Design review of an antibody Fv against a Chloroflexota helix-turn-helix regulator

The target was a helix-turn-helix transcriptional regulator from Chloroflexota: MSVQIIKEGGVPAYAVMPYDEYLHLLGKIEDAEDIQEANEIRARIERGEEEMIPASLMRALVNGERPLRLWREYRGLTLQTLADRVGISKSYLSQIETGDRDGSIDVMKRLAAALDVSLDDII

The starting Fv, with heavy (HC) and light (LC) chains each numbered sequentially: VH: DVQLQESGPSLVKPSQTLSLTCSVTGDLIAEYEWSWIRKFPGNRLEYMGYVRSNGSTVYNPSLKSRISITRDTSKNQYYLDLNSVTTEDTATYYCANSSGRYWGQGTLVTVSA VL: DIVLTQSPATLSVTPGNSVSLSCRASQSVGKVLHWYQQKSHESPRLLIKYASRRASGIPSRFRGRGRGTRFRLSINSVETEDFGMYFCQQLLDFPYTFGGGTKLEIK

Predicted complex (target, then binder):
């Protein structure tokens, strides 16, 4: 990063850089803000401000296992019961769980609400 | 495989109702959610609304008093009605499933006197 | 309505080179953002779901990343069939708005 410093009264006052380097720096700041958000979520879990879940469920979710099915089973719901709560067919819910079909975002939001989780937890 | 196809007039006069049909094969429309989306000259896309599997609808507030989405599950078709059109409604109209996986080919509708 | 701003408006590239397209949201959309490709006289084609998941049948040279307000679509080693328009769409809050698009064209 090449930076020119402009002084006022012998004190650094302004920094000048090529515009493309400025945009690159902004991109890094944006990435750091994303990392900070993830760290805040983890810290809230560690302080007990989020739902505590069993370590076995956390490992399955981290390993990329099917999150919708994992949350449904953890909540103790059958396919039929969850499908009825969100107003879709059991077949459609089964397709979403297996990945054979994408649910619409409207359906995914209703599933998250019915499972008492965030949308991010099941997408 | 799922296929969607729009049909309807290519020219509509101002103040009339724009009416389009989406014919669906490969899926039963009663099982899923279906959308209408339009693309204006200049490449601006607008999500117009959708119909849920239970038949209820959600409409873009910018179109709420003018838009109606209906379906006929026996024909496996769903429909767009847009009332009181102006030249600003000139666009290519697409039907799509609401996940965005399947789109029709699009139909250009010109609103002109 | 959530506004999506895509940049650059046009991107000229020689086939074989790599590119990155930007989409910025006026407020956080989490990961609830899709990317579409649209070639001349064709309908939109879903490329990336939920910021980073490739749709079925999409080549591995397409990669998405981002969360919150900043998203990128990368195309490694651009092929001649990749030229066309690219749109982002947020699906967090209805109406599910689109960006203004980036045109990818041959240099």
């Amino acid at each position: 990063m090449s930076v020119q410093i402009i002084k006022e009264g012998g004190v650094p006052a302004y920094a000048v850089m090529p515009y493309d380097e400025y945009l690159h720096l902004l991109g890094k700041i944006e990435d750091a803000e994303d990392i900070q958000e993830a760290n805040e979520i983890r810290a809230r879990i560690e302080r007990g401000e989020e739902e505590m879940i069993p370590a076995s469920l956390m490992r399955a979710l981290v390993n990329g296992e099917r999150p919708l099915r994992l949350w449904r089973e953890y909540r103790g719901l059958t396919l039929q019961t969850l499908a009825d709560r969100v107003g879709i067919s059991k077949s459609y819910l089964s397709q979403i769980e297996t990945g054979d079909r994408d649910g619409s975002i409207d359906v995914m939001k209703r599933l998250a609400a019915a499972l008492d989780v965030s949308l991010d937890d099941i997408i | 495989d799922v296929q969607l196809q729009e049909s309807g007039p290519s020219l509509v006069k101002p103040s009339q109702t724009l009416s389009l049909t989406c014919s669906v094969t490969g899926d039963l429309i009663a099982e899923y959610e279906w959308s209408w989306i339009r693309k204006f000259p200049g490449n601006r896309l607008e999500y117009m609304g959708y119909v849920r599997s239970n038949g209820s609808t959600v409409y873009n507030p910018s179109l709420k008093s003018r838009i109606s989405i209906t379906r006929d599950t026996s024909k496996n078709q769903y429909y767009l009605d847009l009332n009181s059109v102006t030249t600003e409604d000139t666009a290519t109209y697409y039907c799509a499933n609401s996940s965005g996986r399947y789109w029709g080919q699009g139909t250009l509708v010109t609103v002109s006197a | 309505d959530i506004v999506l701003t895509q940049s650059p408006a046009t991107l000229s590239v020689t086939p074989g080179n790599s590119v990155s397209l930007s989409c910025r949201a006026s407020q956080s959309v989490g990961k609830v953002l899709h990317w579409y490709q649209q070639k001349s006289h064709e309908s939109p084609r879903l490329l990336i779901k939920y910021a980073s998941r490739r749709a079925s049948g999409i080549p591995s040279r397409f990669r998405g990343r981002g969360r919150g307000t900043r998203f990128r679509l990368s195309i490694n080693s651009v092929e001649t069939e990749d030229f066309g328009m690219y749109f982002c769409q947020q699906l967090l809050d209805f109406p599910y708005t689109f960006g203004g698009g980036t045109k990818l064209e041959i240099k």

All structures and shifts in binding described here were computed, and none was measured.

The first mutant, HC Tyr32Trp/LC Tyr50Val, had much weaker predicted binding than the starting design. In CDR-H1, HC Tyr32 had rested against target Tyr92 and Arg101 and hydrogen-bonded to Gln95. In CDR-L2, LC Tyr50 had covered target Ile105 and Ile123. The mutant could not be placed reliably on the target, leaving open whether the larger ring, the shorter valine or both were responsible.

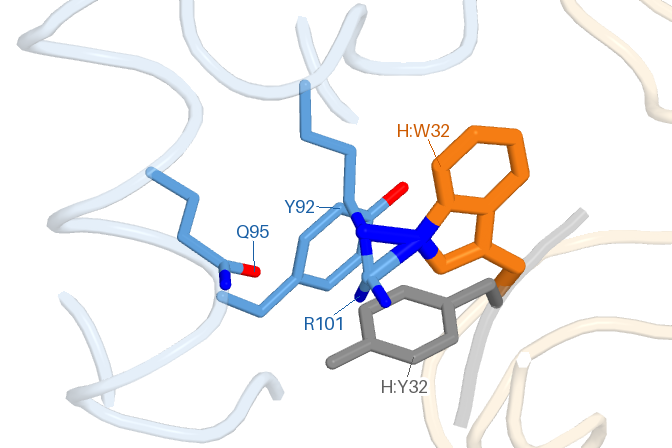
HC Tyr32Trp beside target Tyr92, Gln95 and Arg101, with the old side chain gray, the new one orange and the target's residues blue. Throughout, dashed lines are the polar contacts of just the one model drawn; a bond that most other predictions lack is treated as absent in the text.

HC Arg52Gln/LC Tyr50Trp also weakened predicted binding. HC Arg52, in CDR-H2, had formed a salt bridge with target Asp106 while lying near the like charge of Arg110. Glutamine gave up the bridge and hydrogen-bonded to that arginine. The tryptophan kept both isoleucine contacts and reached target Met108, and other contacts appeared, including a hydrogen bond from LC Tyr96 to target Asp106. The lost salt bridge may have outweighed these gains.

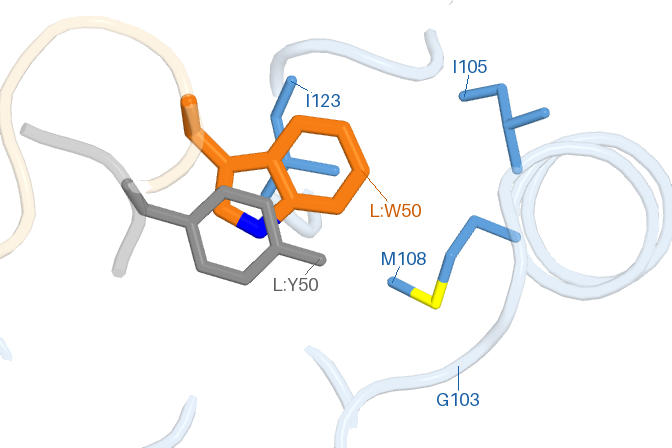
LC Tyr50Trp with target Gly103, Ile105, Met108 and Ile123.

With LC Leu91Ile/Asp93Ala, in CDR-L3, predicted binding was far weaker. The leucine had sat against target Ile105, whereas the aspartate had only grazed Lys109. Isoleucine branches closer to the backbone and may have fitted poorly, but there was no dependable model of the complex to confirm this.

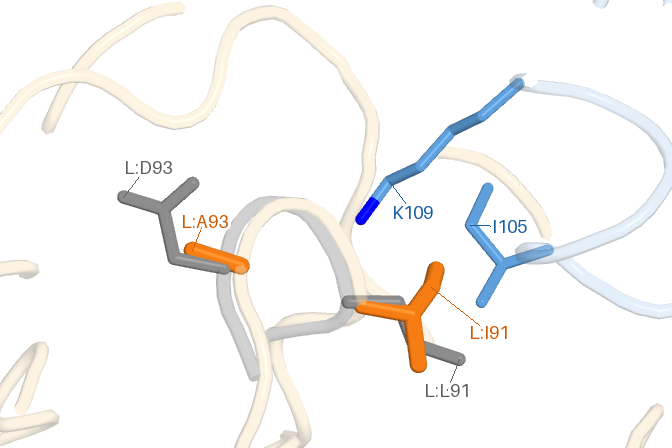
LC Leu91Ile/Asp93Ala laid onto the starting pose, near target Ile105 and Lys109.

HC Glu31Phe/Tyr32Thr brought a large drop in predicted binding. HC Glu31 had hydrogen-bonded to Ser89 in a target loop, and phenylalanine merely brushed that serine and target Tyr92. Threonine still lay against target Tyr92 and Arg101 but lost the bond to Gln95. This suggested that CDR-H1 relied on polar partners as well as surface contact.

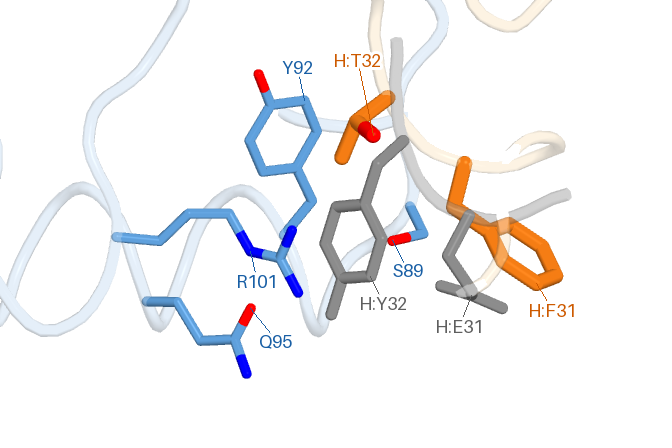
HC Glu31Phe/Tyr32Thr with target Ser89, Tyr92, Gln95 and Arg101.

For HC Tyr32Gln/LC Tyr50Ile, binding was again predicted to be much weaker. The changes removed the rings that had met target Tyr92 and Arg101 on the HC side and Ile105 and Ile123 on the LC side. Glutamine can hydrogen-bond and isoleucine is hydrophobic, but neither has tyrosine's broad, flat face. That explanation remained tentative because the mutant's position on the target was uncertain.

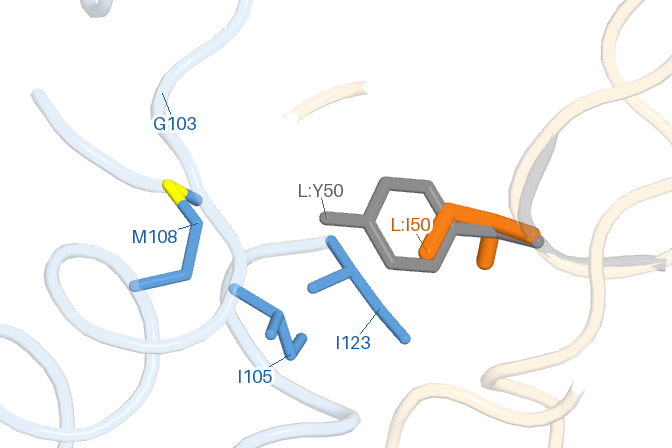
LC Tyr50Ile superimposed on the starting pose, with target Ile105, Met108 and Ile123.

HC Tyr32Leu/Ser99His weakened predicted binding greatly. Leucine had no hydroxyl to offer target Gln95, and histidine put a ring where the small CDR-H3 serine had fitted against target Asp102. Crowding at that target loop was plausible, although no trustworthy structure emerged to show it.

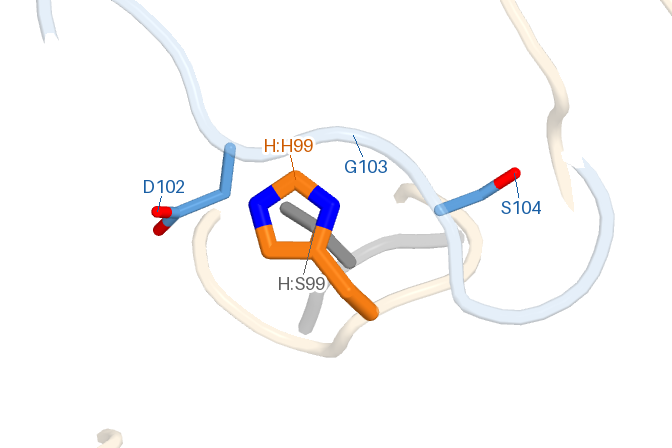
HC Ser99His laid onto the starting pose, beside target Asp102, Gly103 and Ser104.

HC Asp27Glu/Tyr50Asn was predicted to bind more weakly than the running best, which was still the starting design. The longer acid in CDR-H1 preserved the salt bridge to target Arg101. In CDR-H2, HC Tyr50 had both pressed against target Asp106 and hydrogen-bonded to it, and asparagine hardly reached it. HC Arg52 also lost its close packing there. A new hydrogen bond from LC Tyr96 to that aspartate apparently did not make up for the looser fit.

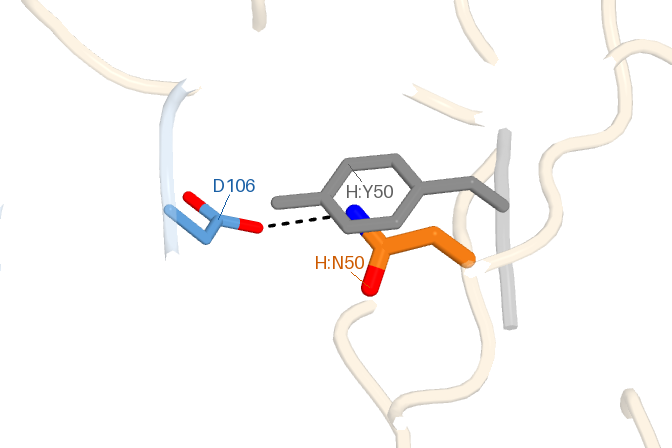
HC Tyr50Asn next to target Asp106.

LC Leu92Val/Asp93Asn left predicted binding essentially unchanged, and it was not carried forward. LC residue 92 hydrogen-bonded to target Lys109 through its backbone, which valine did just as leucine had. Asparagine, like the aspartate before it, only skimmed that lysine. Neither original side chain seemed essential.

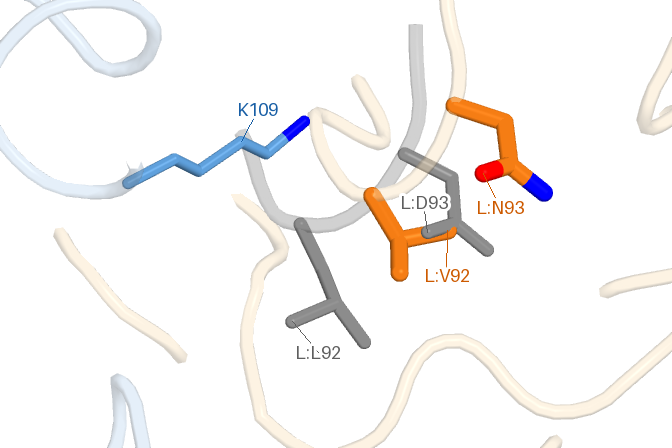
LC Leu92Val/Asp93Asn beside target Lys109.

HC Arg52Val/Ser99Gly made predicted binding much weaker. Valine lost the salt bridge to target Asp106 and scarcely met that residue, while glycine, lacking a side chain, kept no steady contact where serine had met Asp102. LC Tyr50 also came away from target Ile105. Trimming both HC residues probably loosened the hold on this whole stretch of the target.

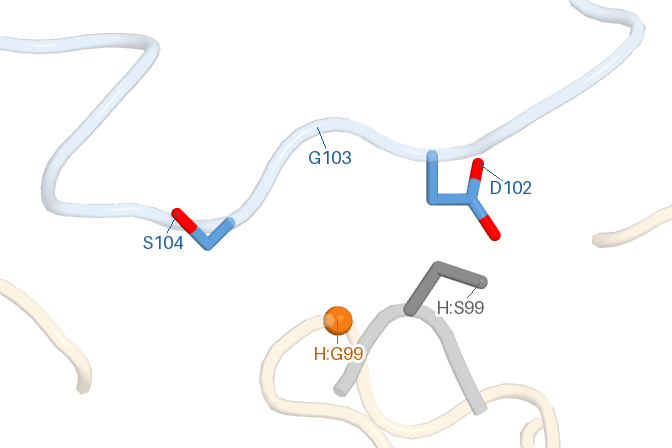
HC Ser99Gly with target Asp102, Gly103 and Ser104.

The mutant HC Glu33His/Ser98Leu was likewise far weaker in predicted binding. HC Glu33, in CDR-H1, had nestled against target Tyr92 and Ser104 and hydrogen-bonded to both, as suits a carboxylate facing hydroxyl groups. HC Ser98 had made only glancing contact with the same serine. Lost hydrogen bonds or added bulk could each have mattered, but the modelled complex was too uncertain to tell.

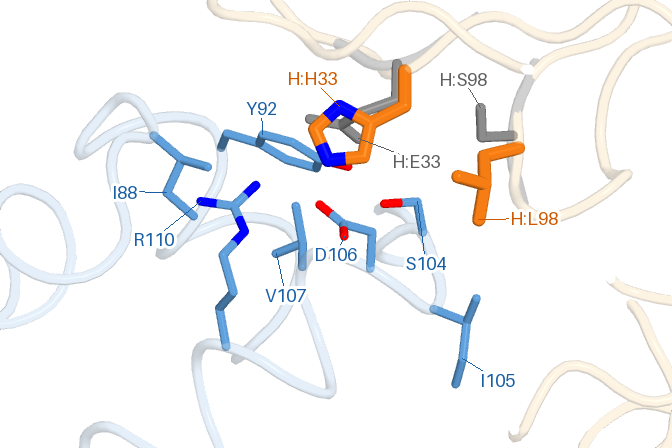
HC Glu33His/Ser98Leu overlaid on the starting pose, among target residues including Tyr92, Ser104 and Val107.

LC Lys31Arg/Leu92Tyr gave stronger predicted binding and became the running best. In CDR-L1, the lysine had only brushed target Asp120 and Ile123, whereas arginine formed a salt bridge with Glu37 on a target helix. The tyrosine kept the backbone hydrogen bond to target Lys109, and LC Arg53 gained a bond to the backbone of target Ile123. The reach of arginine's broad charged group toward an acidic surface offered a likely explanation, though neither change was tested alone.

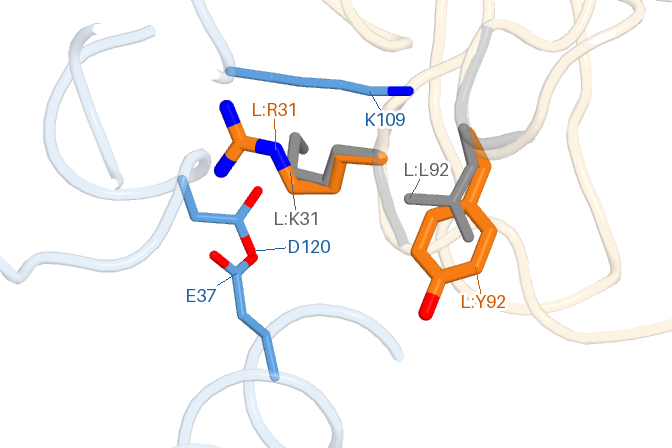
LC Lys31Arg/Leu92Tyr with target Glu37, Lys109 and Asp120, the old binder laid onto the new pose.

Built on that design, HC Tyr32Val/LC Arg53Lys had weaker predicted binding. Valine stayed against target Tyr92 and Arg101 but could not bond to Gln95. Lysine, in CDR-L2, stayed against target Ile123 but lost the bond to its backbone. At both sites the packing survived and a hydrogen bond disappeared, which probably accounted for the decline.

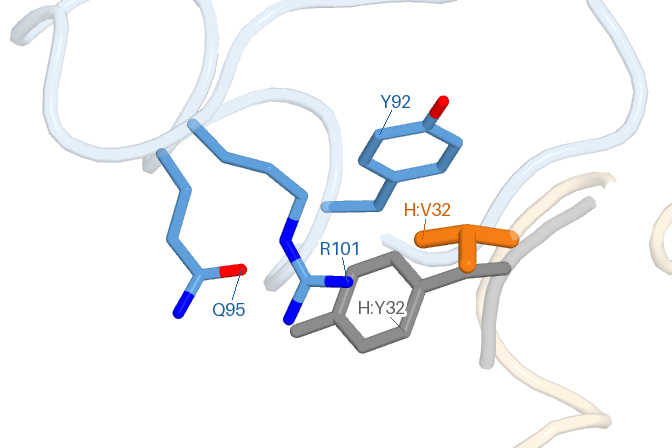
HC Tyr32Val with target Tyr92, Gln95 and Arg101.

HC Tyr50Phe/Ser99Ala strengthened predicted binding, and both changes joined LC Lys31Arg/Leu92Tyr in the running best. Each removed a hydroxyl. Phenylalanine still leaned on target Asp106 without the hydrogen bond, alanine still fitted against Asp102, and HC Glu33 gained contact with target Val107. Set beside the earlier asparagine, this suggested that the ring mattered more than the hydroxyl at HC 50. At HC 99, alanine may have supplied the contact that glycine lacked without the bulk of histidine.

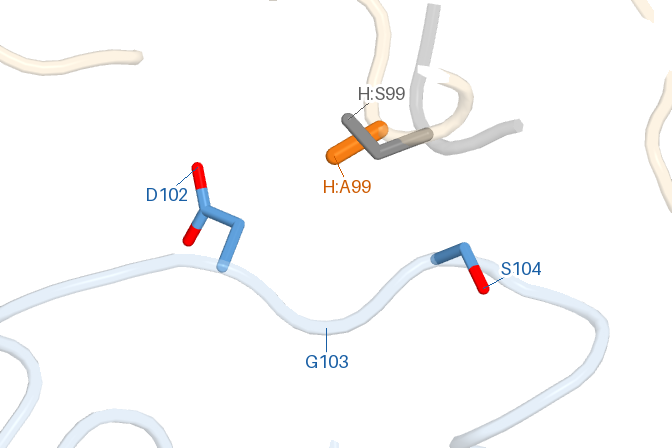
HC Ser99Ala beside target Asp102, Gly103 and Ser104.

Against the new running best, HC Asp27Glu/Arg52Asn was weaker in predicted binding. Glutamate again held the salt bridge to target Arg101. Asparagine lost the bridge to target Asp106 and only grazed Arg110, while LC Tyr96 gained packing and a hydrogen bond with the aspartate. As with glutamine and valine, removing the repulsion from target Arg110 did not appear to repay the lost charge pair.

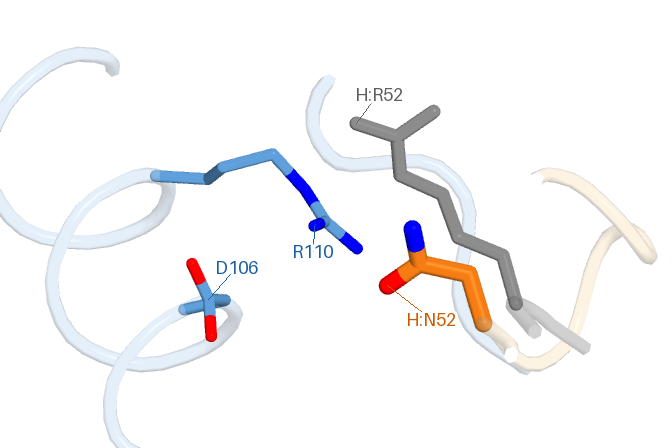
HC Arg52Asn with target Asp106 and Arg110.

With LC Tyr50His/Arg53Asp, predicted binding became much weaker. The smaller, more polar histidine retained target Ile123 but lost Ile105. LC Arg53 had only marginal contact with target Ile123 in the running best, and aspartate had no lasting contact at all. Poorer cover of the hydrophobic patch may have combined with an unwelcome negative charge near the target's acidic C-terminal end.

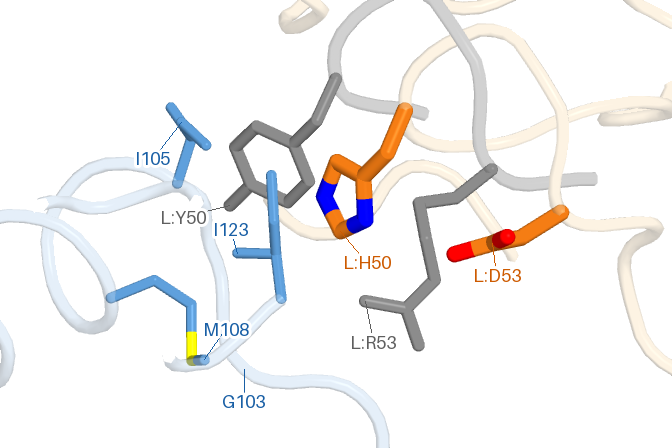
LC Tyr50His/Arg53Asp with target Gly103, Ile105, Met108 and Ile123.

The best design overall carried HC Tyr50Phe/Ser99Ala and LC Lys31Arg/Leu92Tyr, with a confidently modelled interface and stronger predicted binding than the start: VH: DVQLQESGPSLVKPSQTLSLTCSVTGDLIAEYEWSWIRKFPGNRLEYMGFVRSNGSTVYNPSLKSRISITRDTSKNQYYLDLNSVTTEDTATYYCANSAGRYWGQGTLVTVSA VL: DIVLTQSPATLSVTPGNSVSLSCRASQSVGRVLHWYQQKSHESPRLLIKYASRRASGIPSRFRGRGRGTRFRLSINSVETEDFGMYFCQQLYDFPYTFGGGTKLEIK

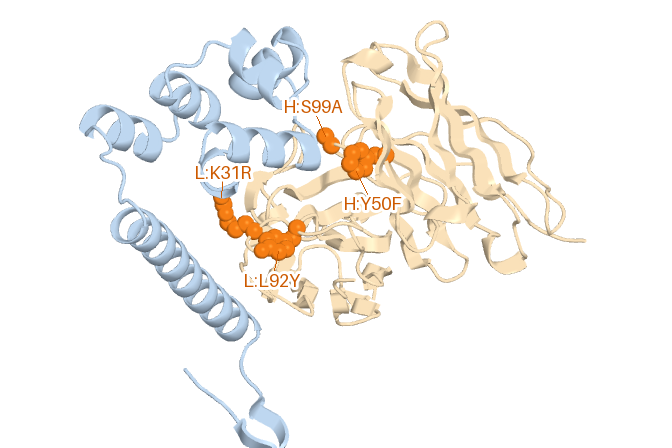
The whole final complex, with the target pale blue, the binder pale orange and the side chains that differ from the start as orange spheres.

On the HC, the predictions favored Tyr32 against target Tyr92, Gln95 and Arg101, flanked by glutamates at 31 and 33 as hydrogen-bond partners for target Ser89, Tyr92 and Ser104. An acid at HC 27 paired with target Arg101, with no evident benefit from lengthening it. Target Asp106 was best served by an aromatic ring at HC 50 and arginine at HC 52, and target Asp102 by a small side chain at HC 99, alongside a salt bridge from the unvaried LC Lys49.

On the LC, they favored hydrophobic cover of target Ile105 by Val32, Tyr50, Leu91 and Tyr96, and positive charge toward the target's acidic helices. LC Arg31 paired with target Asp120 in the final model rather than Glu37, so its exact partner was uncertain, and LC Arg65 in the framework reached target Asp34. LC 92 bonded through its backbone and accepted leucine, valine or tyrosine.

Because changes always came in pairs, these single-position preferences remained inferences. The predictions argued against replacing HC Tyr32, HC Arg52 or LC Tyr50, against adding bulk at HC 98 or 99 or stripping HC 99 to glycine, and against an acid at LC 53.